The target is a chitin-binding type-2 domain-containing protein from Tenebrionidae.

Target sequence: MKILVHLVLVFALLHQTWGLNCVAPGVFKEPRDPTCKKYYTCTLVLGMYYLKSSSECGTMQRFNPTTQKCDLTSICIDSFCDNQLPLATLPDPNALNPACRQTYIQCVGITNQYPVIEQCAAGCC

Starting antibody Fv, with heavy chain (HC) and light chain (LC) each numbered sequentially: VH: DVQLKQSGPGLVQPSQSLSITCTVSGFSLTDYRVHWVRQSPGKGLEWLGVIRGKVEPLYNAAFISRLTISKDNSKSQVFFKMNSLQANDTGIYYCGRTQFYRPIAYWGQGTSVTVSS VL: DIQMTQTTSSLSASLGDRVTISCRASQDIDGFLNWYQQKPDGTVKLLIYYADELDSGVPSRFSGSGSGTDYSLTISNLEQEDIATYFCQQNHDSPYTFGGGTKLEIK

Computed backbone of the complex, before any changes:
């Protein structure tokens, strides 16, 4: 819990200061994209730097930030943090098991919050 | 077990201040958020504000000019102070804790407040 | 601010009945709808969050449904302990607003 809480806060702050800059390897939803089609991939190169590549889902598809894939059934969460309290946490509507969610929405940003999918520290949350 | 126990005066004169202490047990105030909600005959249930971990409290804009929420983590106490009470501030005042991304799952017993001249 | 409307302010039913309480939002709230139970002594309990998720320890005779602007709470097999006032609340937009409540009484 304590280590995870600190990591979440550091991650949120880095997103606020660098916007779309890569801070970890992975595949991520483009922030503030109402179509929910855009995503970016962060690849660690030579152990030192990230390459960022931007992509867009195909026709009729949305990027599912929970599964990190484009699909036809993803619920678009782009607006879910617009009027939330700062750093709000919300249930992930794309969680594979709603009775035992392993992911949640973390709202990040200083003035205009956007949703980021985070893993629960242990088991269901 | 998670508990929130409230104390404070029940009768307040007009234009005076209301102070309520919410004493919590079963969790740390550094880890969880505590909300305040009131219930009045005229307006029903209203969300008033929240105090969180190590950051400043947030208030409903309608109350921000006269409401202060603070805490003492070592005493497990959250303090609610509202100034300039009027008759329409009569009601039941609750503190409550959220459960992570769940809304207010644990409620205090409520503090009945009457504002009369 | 998002207005939450519970058009039925009180409702009477018999033990064992199936009861449905409605709640409407003034705009789409994307399922961010919660249900609370307030007992006659003033104690308040969370029943359901995110429209249809039962909170821990809530009996399975309670269920929630709805989407968009229209939501409902259903109590199957009504029991004496279910005498209470039921409030909906949205947590889509701050300030988080409540419905006016529906008082449930047993005949």
């Amino acid at each position: 819990m304590k280590i995870l809480v600190h990591l979440v806060l550091v991650f949120a702050l880095l997103h606020q200061t660098w916007g779309l800059n890569c801070v970890a390897p992975g595949v991520f939803k483009e922030p503030r994209d109402p179509t929910c089609k855009k995503y970016y991939t962060c690849t660690l190169v030579l152990g030192m730097y990230y390459l960022k590549s931007s992509s867009e889902c195909g026709t009729m598809q949305r990027f599912n930030p929970t599964t990190q894939k484009c699909d036809l059934t993803s619920i678009c969460i782009d607006s879910f943090c617009d009027n939330q309290l700062p750093l709000a946490t919300l249930p992930d509507p794309n969680a594979l098991n709603p009775a035992c969610r392993q992911t949640y929405i973390q709202c990040v940003g200083i003035t205009n919050q956007y949703p980021v999918i985070e893993q629960c520290a242990a088991g269901c949350c | 077990d998670v508990q929130l126990k409230q104390s404070g005066p029940g009768l307040v004169q007009p234009s005076q201040s209301l102070s309520i202490t919410c004493t919590v047990s079963g969790f740390s105030l550094t880890d969880y958020r505590v909300h305040w909600v009131r219930q009045s005959p005229g307006k029903g249930l209203e969300w008033l504000g929240v105090i969180r971990g190590k950051v400043e409290p947030l208030y409903n804009a309608a109350f921000i000019s006269r409401l202060t929420i603070s805490k003492d983590n070592s005493k497990s106490q959250v303090f609610f102070k509202m100034n300039s009470l009027q008759a329409n501030d009569t009601g039941i005042y609750y503190c409550g804790r959220t459960q992570f991304y769940r809304p207010i799952a644990y409620w205090g017993q409520g503090t009945s407040v009457t504002v009369s001249s | 601010d998002i207005q939450m409307t519970q058009t039925t302010s009180s409702l009477s039913a018999s033990l064992g009945d199936r009861v449905t309480i409605s709640c409407r939002a003034s705009q789409d709230i994307d399922g961010f709808l919660n249900w609370y139970q307030q007992k006659p002594d003033g104690t308040v309990k969370l029943l359901i969050y995110y429209a249809d998720e039962l909170d821990s320890g809530v009996p399975s005779r309670f269920s929630g449904s709805g989407s968009g602007t229209d939501y409902s709470l259903t109590i199957s097999n009504l029991e004496q302990e279910d005498i209470a006032t039921y409030f909906c609340q949205q947590n889509h937009d701050s300030p988080y607003t409540f419905g006016g409540g529906t008082k449930l009484e047993i005949k």

Every structure and effect below is computed rather than measured, resting on how a predictive model rates the interface.

The first trial, HC R102Y + LC Y50G, ranks far worse than the starting design. In that parent sequence, HC R102 in CDR-H3 only grazes target C125, while LC Y50 in CDR-L2 lies against target P91 and P93. Aromatic rings pair well with prolines, and glycine offers no such surface. Lost packing is a plausible cause, but the variant has no reliable modelled pose and neither substitution is tested alone.

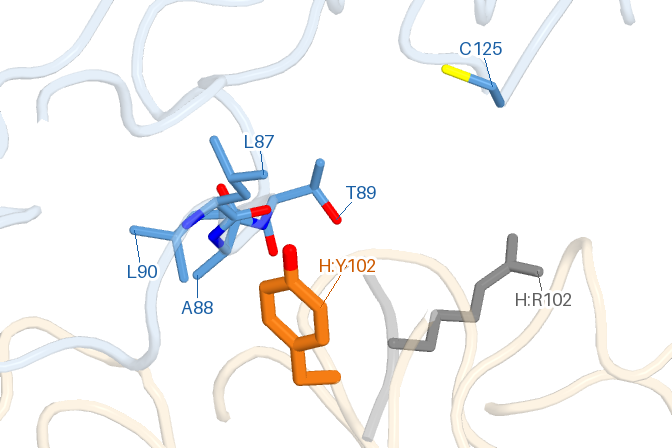
HC R102Y, overlaid on the parent's pose near target T89, L90 and C125, with the old side chain gray, the new one orange and target residues blue. In every panel, a dashed line is a polar contact in that particular model; the description keeps to bonds found in a majority of the models.

LC F32L + LC N91Y is disfavored by the calculation. LC F32 in CDR-L1 makes hydrophobic contact with target F80 and L90, and the backbone of LC N91 in CDR-L3 hydrogen-bonds to target Q84. Leucine may fit the hydrophobic pair less well, or tyrosine may crowd the loop. The new arrangement is too uncertain to tell.

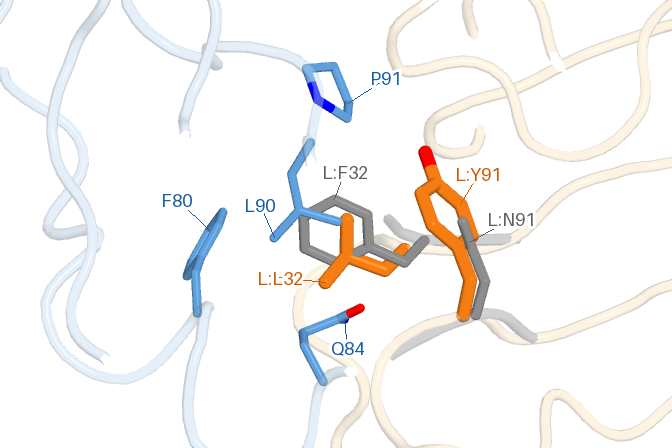
LC F32L + LC N91Y with target F80, Q84, L90 and P91.

HC F100S + HC Y101F is predicted to be highly damaging. Both original CDR-H3 rings touch target T89, Y104 and C125. HC Y101 also reaches target L90 and P91 and hydrogen-bonds to the C125 backbone. The substitutions remove a ring at one position and a hydroxyl at the next, probably weakening this cluster, though no dependable pose emerges.

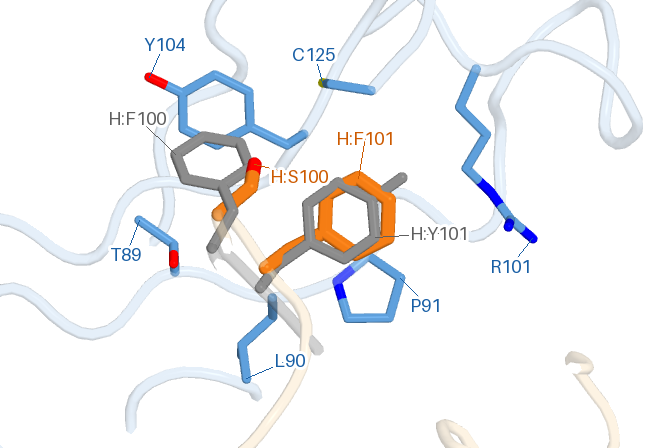
HC F100S + HC Y101F with target T89, L90, P91, Y104 and C125.

In CDR-H2, HC V50R + HC R52P ranks far below the parent sequence. HC V50 lightly brushes target L85, and HC R52 hydrogen-bonds to the backbone of target P86. The variant cannot be placed with confidence. A long, charged arginine may be awkward beside a leucine, and proline could distort the antibody loop.

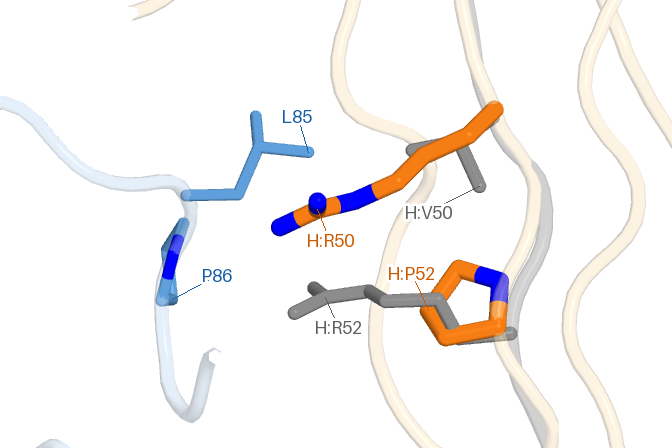
HC V50R + HC R52P, overlaid on the parent's pose beside target L85 and P86.

The calculation strongly disfavors LC F32W + LC E53F. Tryptophan puts a larger ring where LC F32 meets target F80 and L90, and phenylalanine replaces the CDR-L2 glutamate that forms a salt bridge with target R101. Crowding at the first site or lost polarity at the second could be responsible, but the new contacts are unresolved.

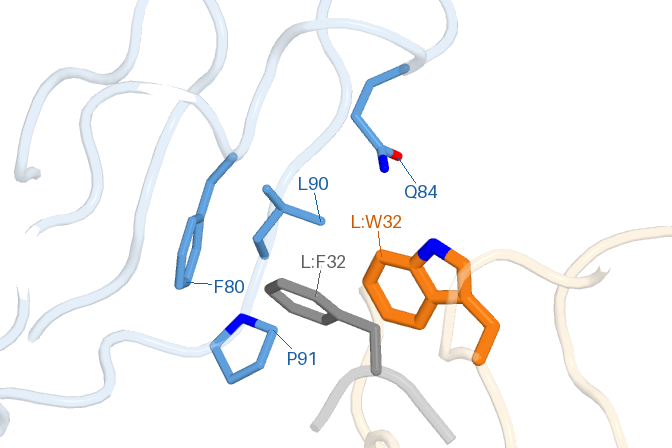
LC F32W with target F80, Q84, L90 and P91.

With HC R33V + LC D93Y, the design ranks much worse. HC R33 in CDR-H1 donates a hydrogen bond to the backbone of target L87, which a valine side chain cannot do. LC D93 in CDR-L3 rests against target N83, where tyrosine may be too bulky. Both explanations are inferred from the parent sequence, since the variant's placement is uncertain.

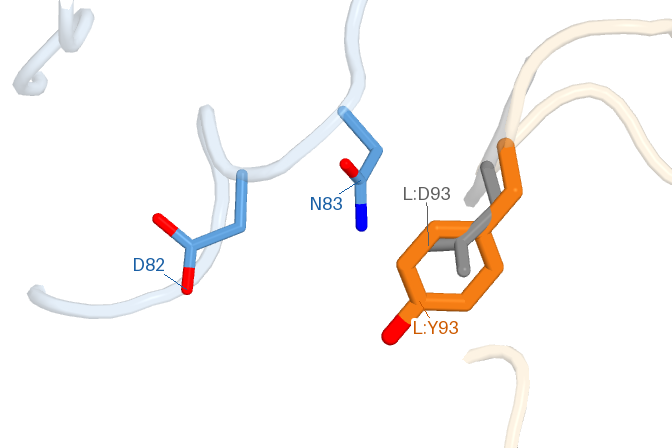
LC D93Y with target D82 and N83.

HC F100S + LC Y96T is also predicted to be very damaging. Serine removes the ring that meets target T89, Y104 and C125. LC Y96 in CDR-L3 both hydrogen-bonds to target Q84 and lies against L85, and threonine, despite its hydroxyl, is probably too short to do the same. Having lost two aromatic side chains, the design finds no clear pose.

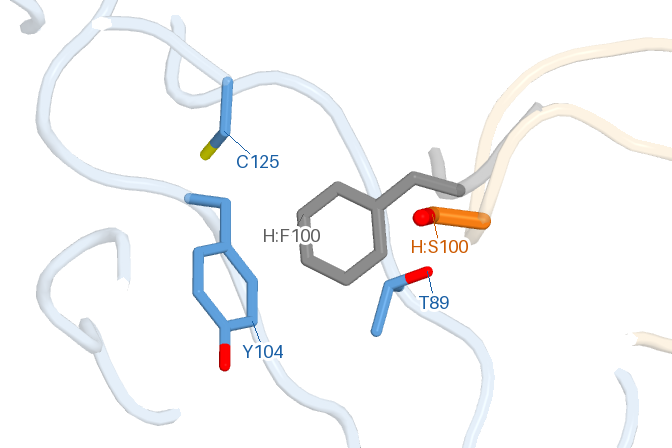
HC F100S, overlaid on the parent's pose beside target T89, Y104 and C125.

LC D93E + LC Y96F ranks far worse. Glutamate keeps the charge beside target N83 but adds a carbon, while phenylalanine keeps a ring for target L85 but lacks the hydroxyl for Q84. So large a drop from conservative substitutions suggests that this polar patch needs precise geometry, although no trustworthy pose shows which matters more.

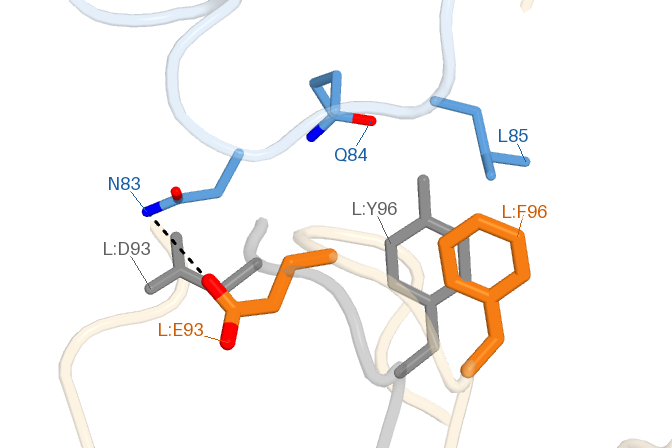
LC D93E + LC Y96F with target N83, Q84 and L85.

LC H92E + LC Y96L is heavily disfavored. Both original CDR-L3 residues hydrogen-bond to target Q84, LC H92 through its backbone. Glutamate could in principle keep that bond, but it adds a negative charge next to LC D93, and leucine cannot supply the tyrosine's hydroxyl. The modelled complex is unreliable, so these remain possibilities.

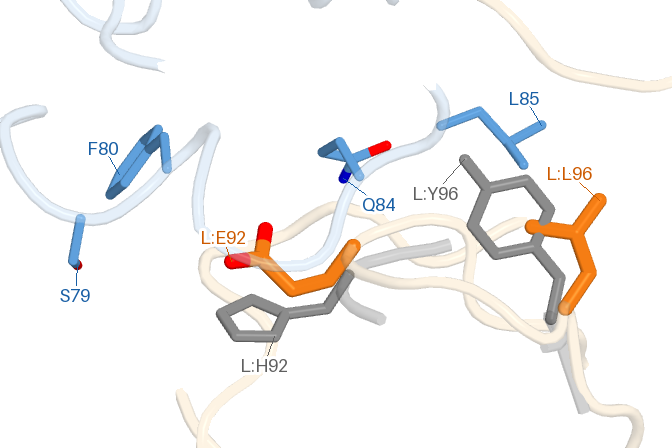
LC H92E + LC Y96L, overlaid on the parent's pose near target F80, Q84 and L85.

The prediction for LC E53A + LC H92E is severe damage, again without a well-defined pose. Alanine leaves target R101 with no long polar neighbor at LC 53. Glutamate at LC 92 may disturb the loop that holds target Q84, which would fit both trials containing it, though the original backbone contact does not itself explain a side-chain preference.

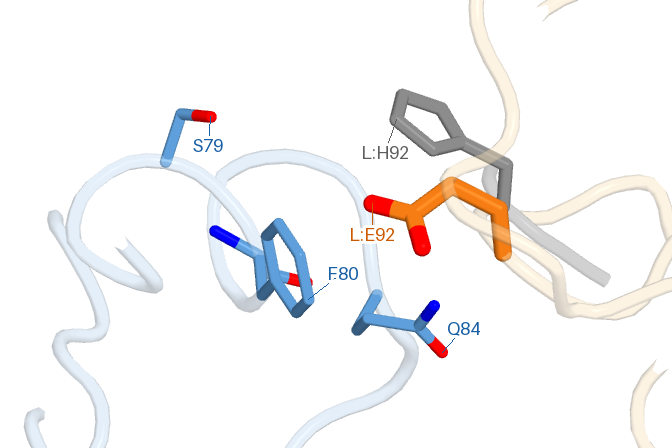
LC H92E, overlaid on the parent's pose near target S79, F80 and Q84.

LC Y50S + LC S94Y ranks well below the parent sequence, by a large margin. Serine at LC 50, like glycine earlier, removes the ring from target P91 and P93. LC S94 in CDR-L3 shares a main-chain hydrogen bond with target N83 and touches L85, so a tyrosine there might push the backbones apart. The variant's own contacts cannot be established.

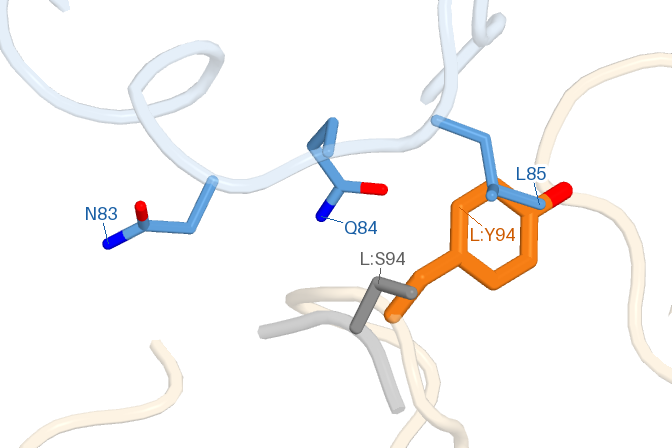
LC S94Y, overlaid on the parent's pose beside target N83, Q84 and L85.

HC L58W + LC F32I is strongly disfavored by the calculation and yields no convincing pose. HC L58 in CDR-H2 sits against target L85 and P86, where tryptophan may not fit. Isoleucine replaces the flat ring facing target F80 and L90 with a branched side chain. Leucine, tryptophan and isoleucine at LC 32 have all appeared in lower-ranking pairs, hinting that phenylalanine's shape suits this site.

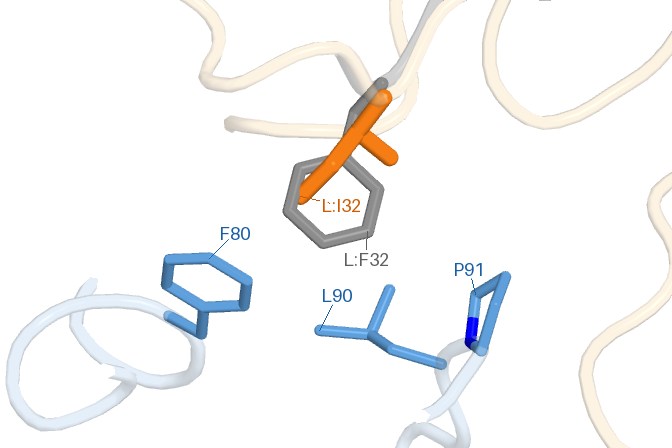
LC F32I with target F80, L90 and P91.

HC F100Y + LC E53R is predicted to be advantageous. HC Y100 keeps the packing against target Y104 and C125 and gains a hydrogen bond to the backbone of target A121, plausibly through its new hydroxyl. Its own backbone now hydrogen-bonds to target T89, while neighboring HC Y101 loses contact with that residue.

LC R53 gives up the salt bridge to target R101. Instead it hydrogen-bonds to the backbone of target D92 and lies against R101, despite their like charges. The salt bridge is therefore dispensable in this combination. The new hydrogen bonds may outweigh the repulsion, but neither substitution can be credited alone. Both are carried forward in the new parent sequence.

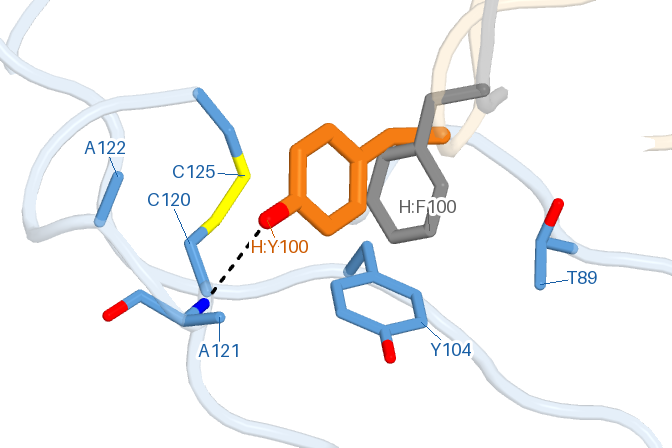
HC F100Y with target T89, Y104, A121 and C125.

Against this parent sequence, LC R53D + LC D93L ranks far worse. Aspartate restores a charge opposite to target R101, but it is short and cannot donate arginine's hydrogen bond to the target D92 backbone. Leucine puts a nonpolar group beside polar target N83. Either could contribute, and the pose is too doubtful to separate them.

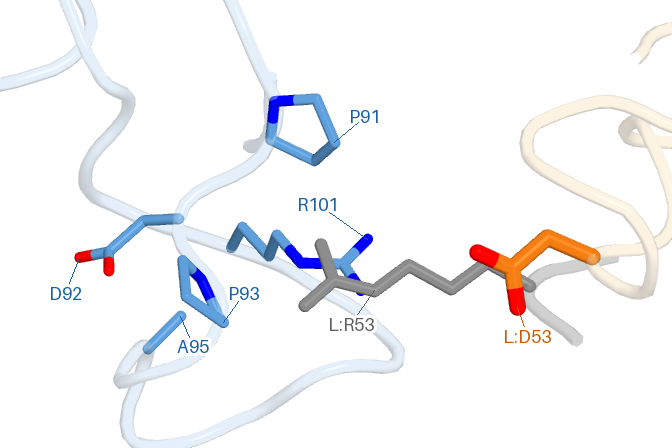
LC R53D with target P91, D92, P93 and R101.

HC R52H + HC L58N is favored by the calculation. HC R52 had hydrogen-bonded to the target P86 backbone, whereas histidine makes no stable contact with the target. HC L58 had rested on target P86, and asparagine touches L85 instead. These contacts do not readily explain the gain, though they suggest that the bond to P86 is not essential. Both substitutions are kept.

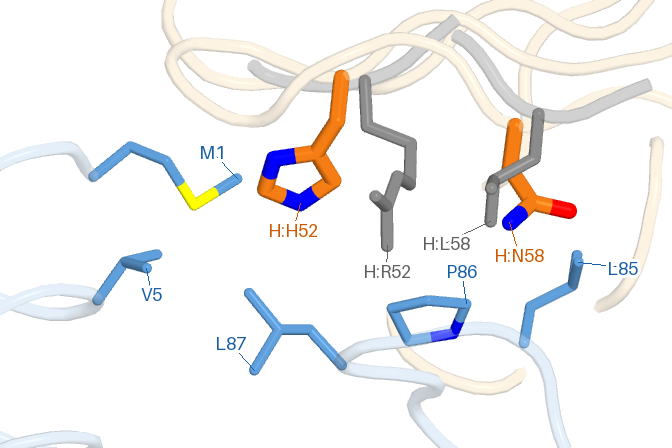
HC R52H + HC L58N with target L85, P86 and L87.

The best design overall thus carries HC R52H + HC L58N + HC F100Y + LC E53R. It ranks far better than the start, and its predicted interface is moderately confident.

Its sequence is: VH: DVQLKQSGPGLVQPSQSLSITCTVSGFSLTDYRVHWVRQSPGKGLEWLGVIHGKVEPNYNAAFISRLTISKDNSKSQVFFKMNSLQANDTGIYYCGRTQYYRPIAYWGQGTSVTVSS VL: DIQMTQTTSSLSASLGDRVTISCRASQDIDGFLNWYQQKPDGTVKLLIYYADRLDSGVPSRFSGSGSGTDYSLTISNLEQEDIATYFCQQNHDSPYTFGGGTKLEIK

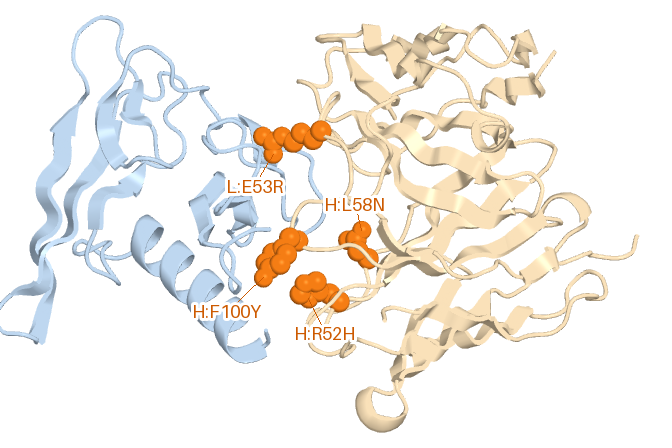
The whole final complex, with the target pale blue, the binder pale orange and side chains that differ from the start as orange spheres.

For this target, the predictions favor a binder that follows the loop from N83 to P93, combining aromatic packing with hydrogen bonds to the target backbone. Tyrosines at HC 100 and 101 cover target Y104 and C125 and bond to the A121 and C125 backbones. Phenylalanine at LC 32 meets target F80 and L90, and tyrosine at LC 50 covers P91 and P93. Arginines at HC 33 and LC 53 reach the backbones of target L87 and D92.

Around target N83 and Q84, the predictions favor leaving LC N91, H92, D93 and S94 intact, along with the ring and hydroxyl of LC Y96. Target L85 is enclosed by that tyrosine, LC S94 and HC W47, V50 and N58, with histidine accepted nearby at HC 52.

The calculations argue against stripping away the aromatic rings, adding bulk around target N83 to P86, putting proline at HC 52, or choosing a residue at LC 53 for charge complementarity alone. Because every trial changes two positions, these preferences are best read as applying to the combinations tried.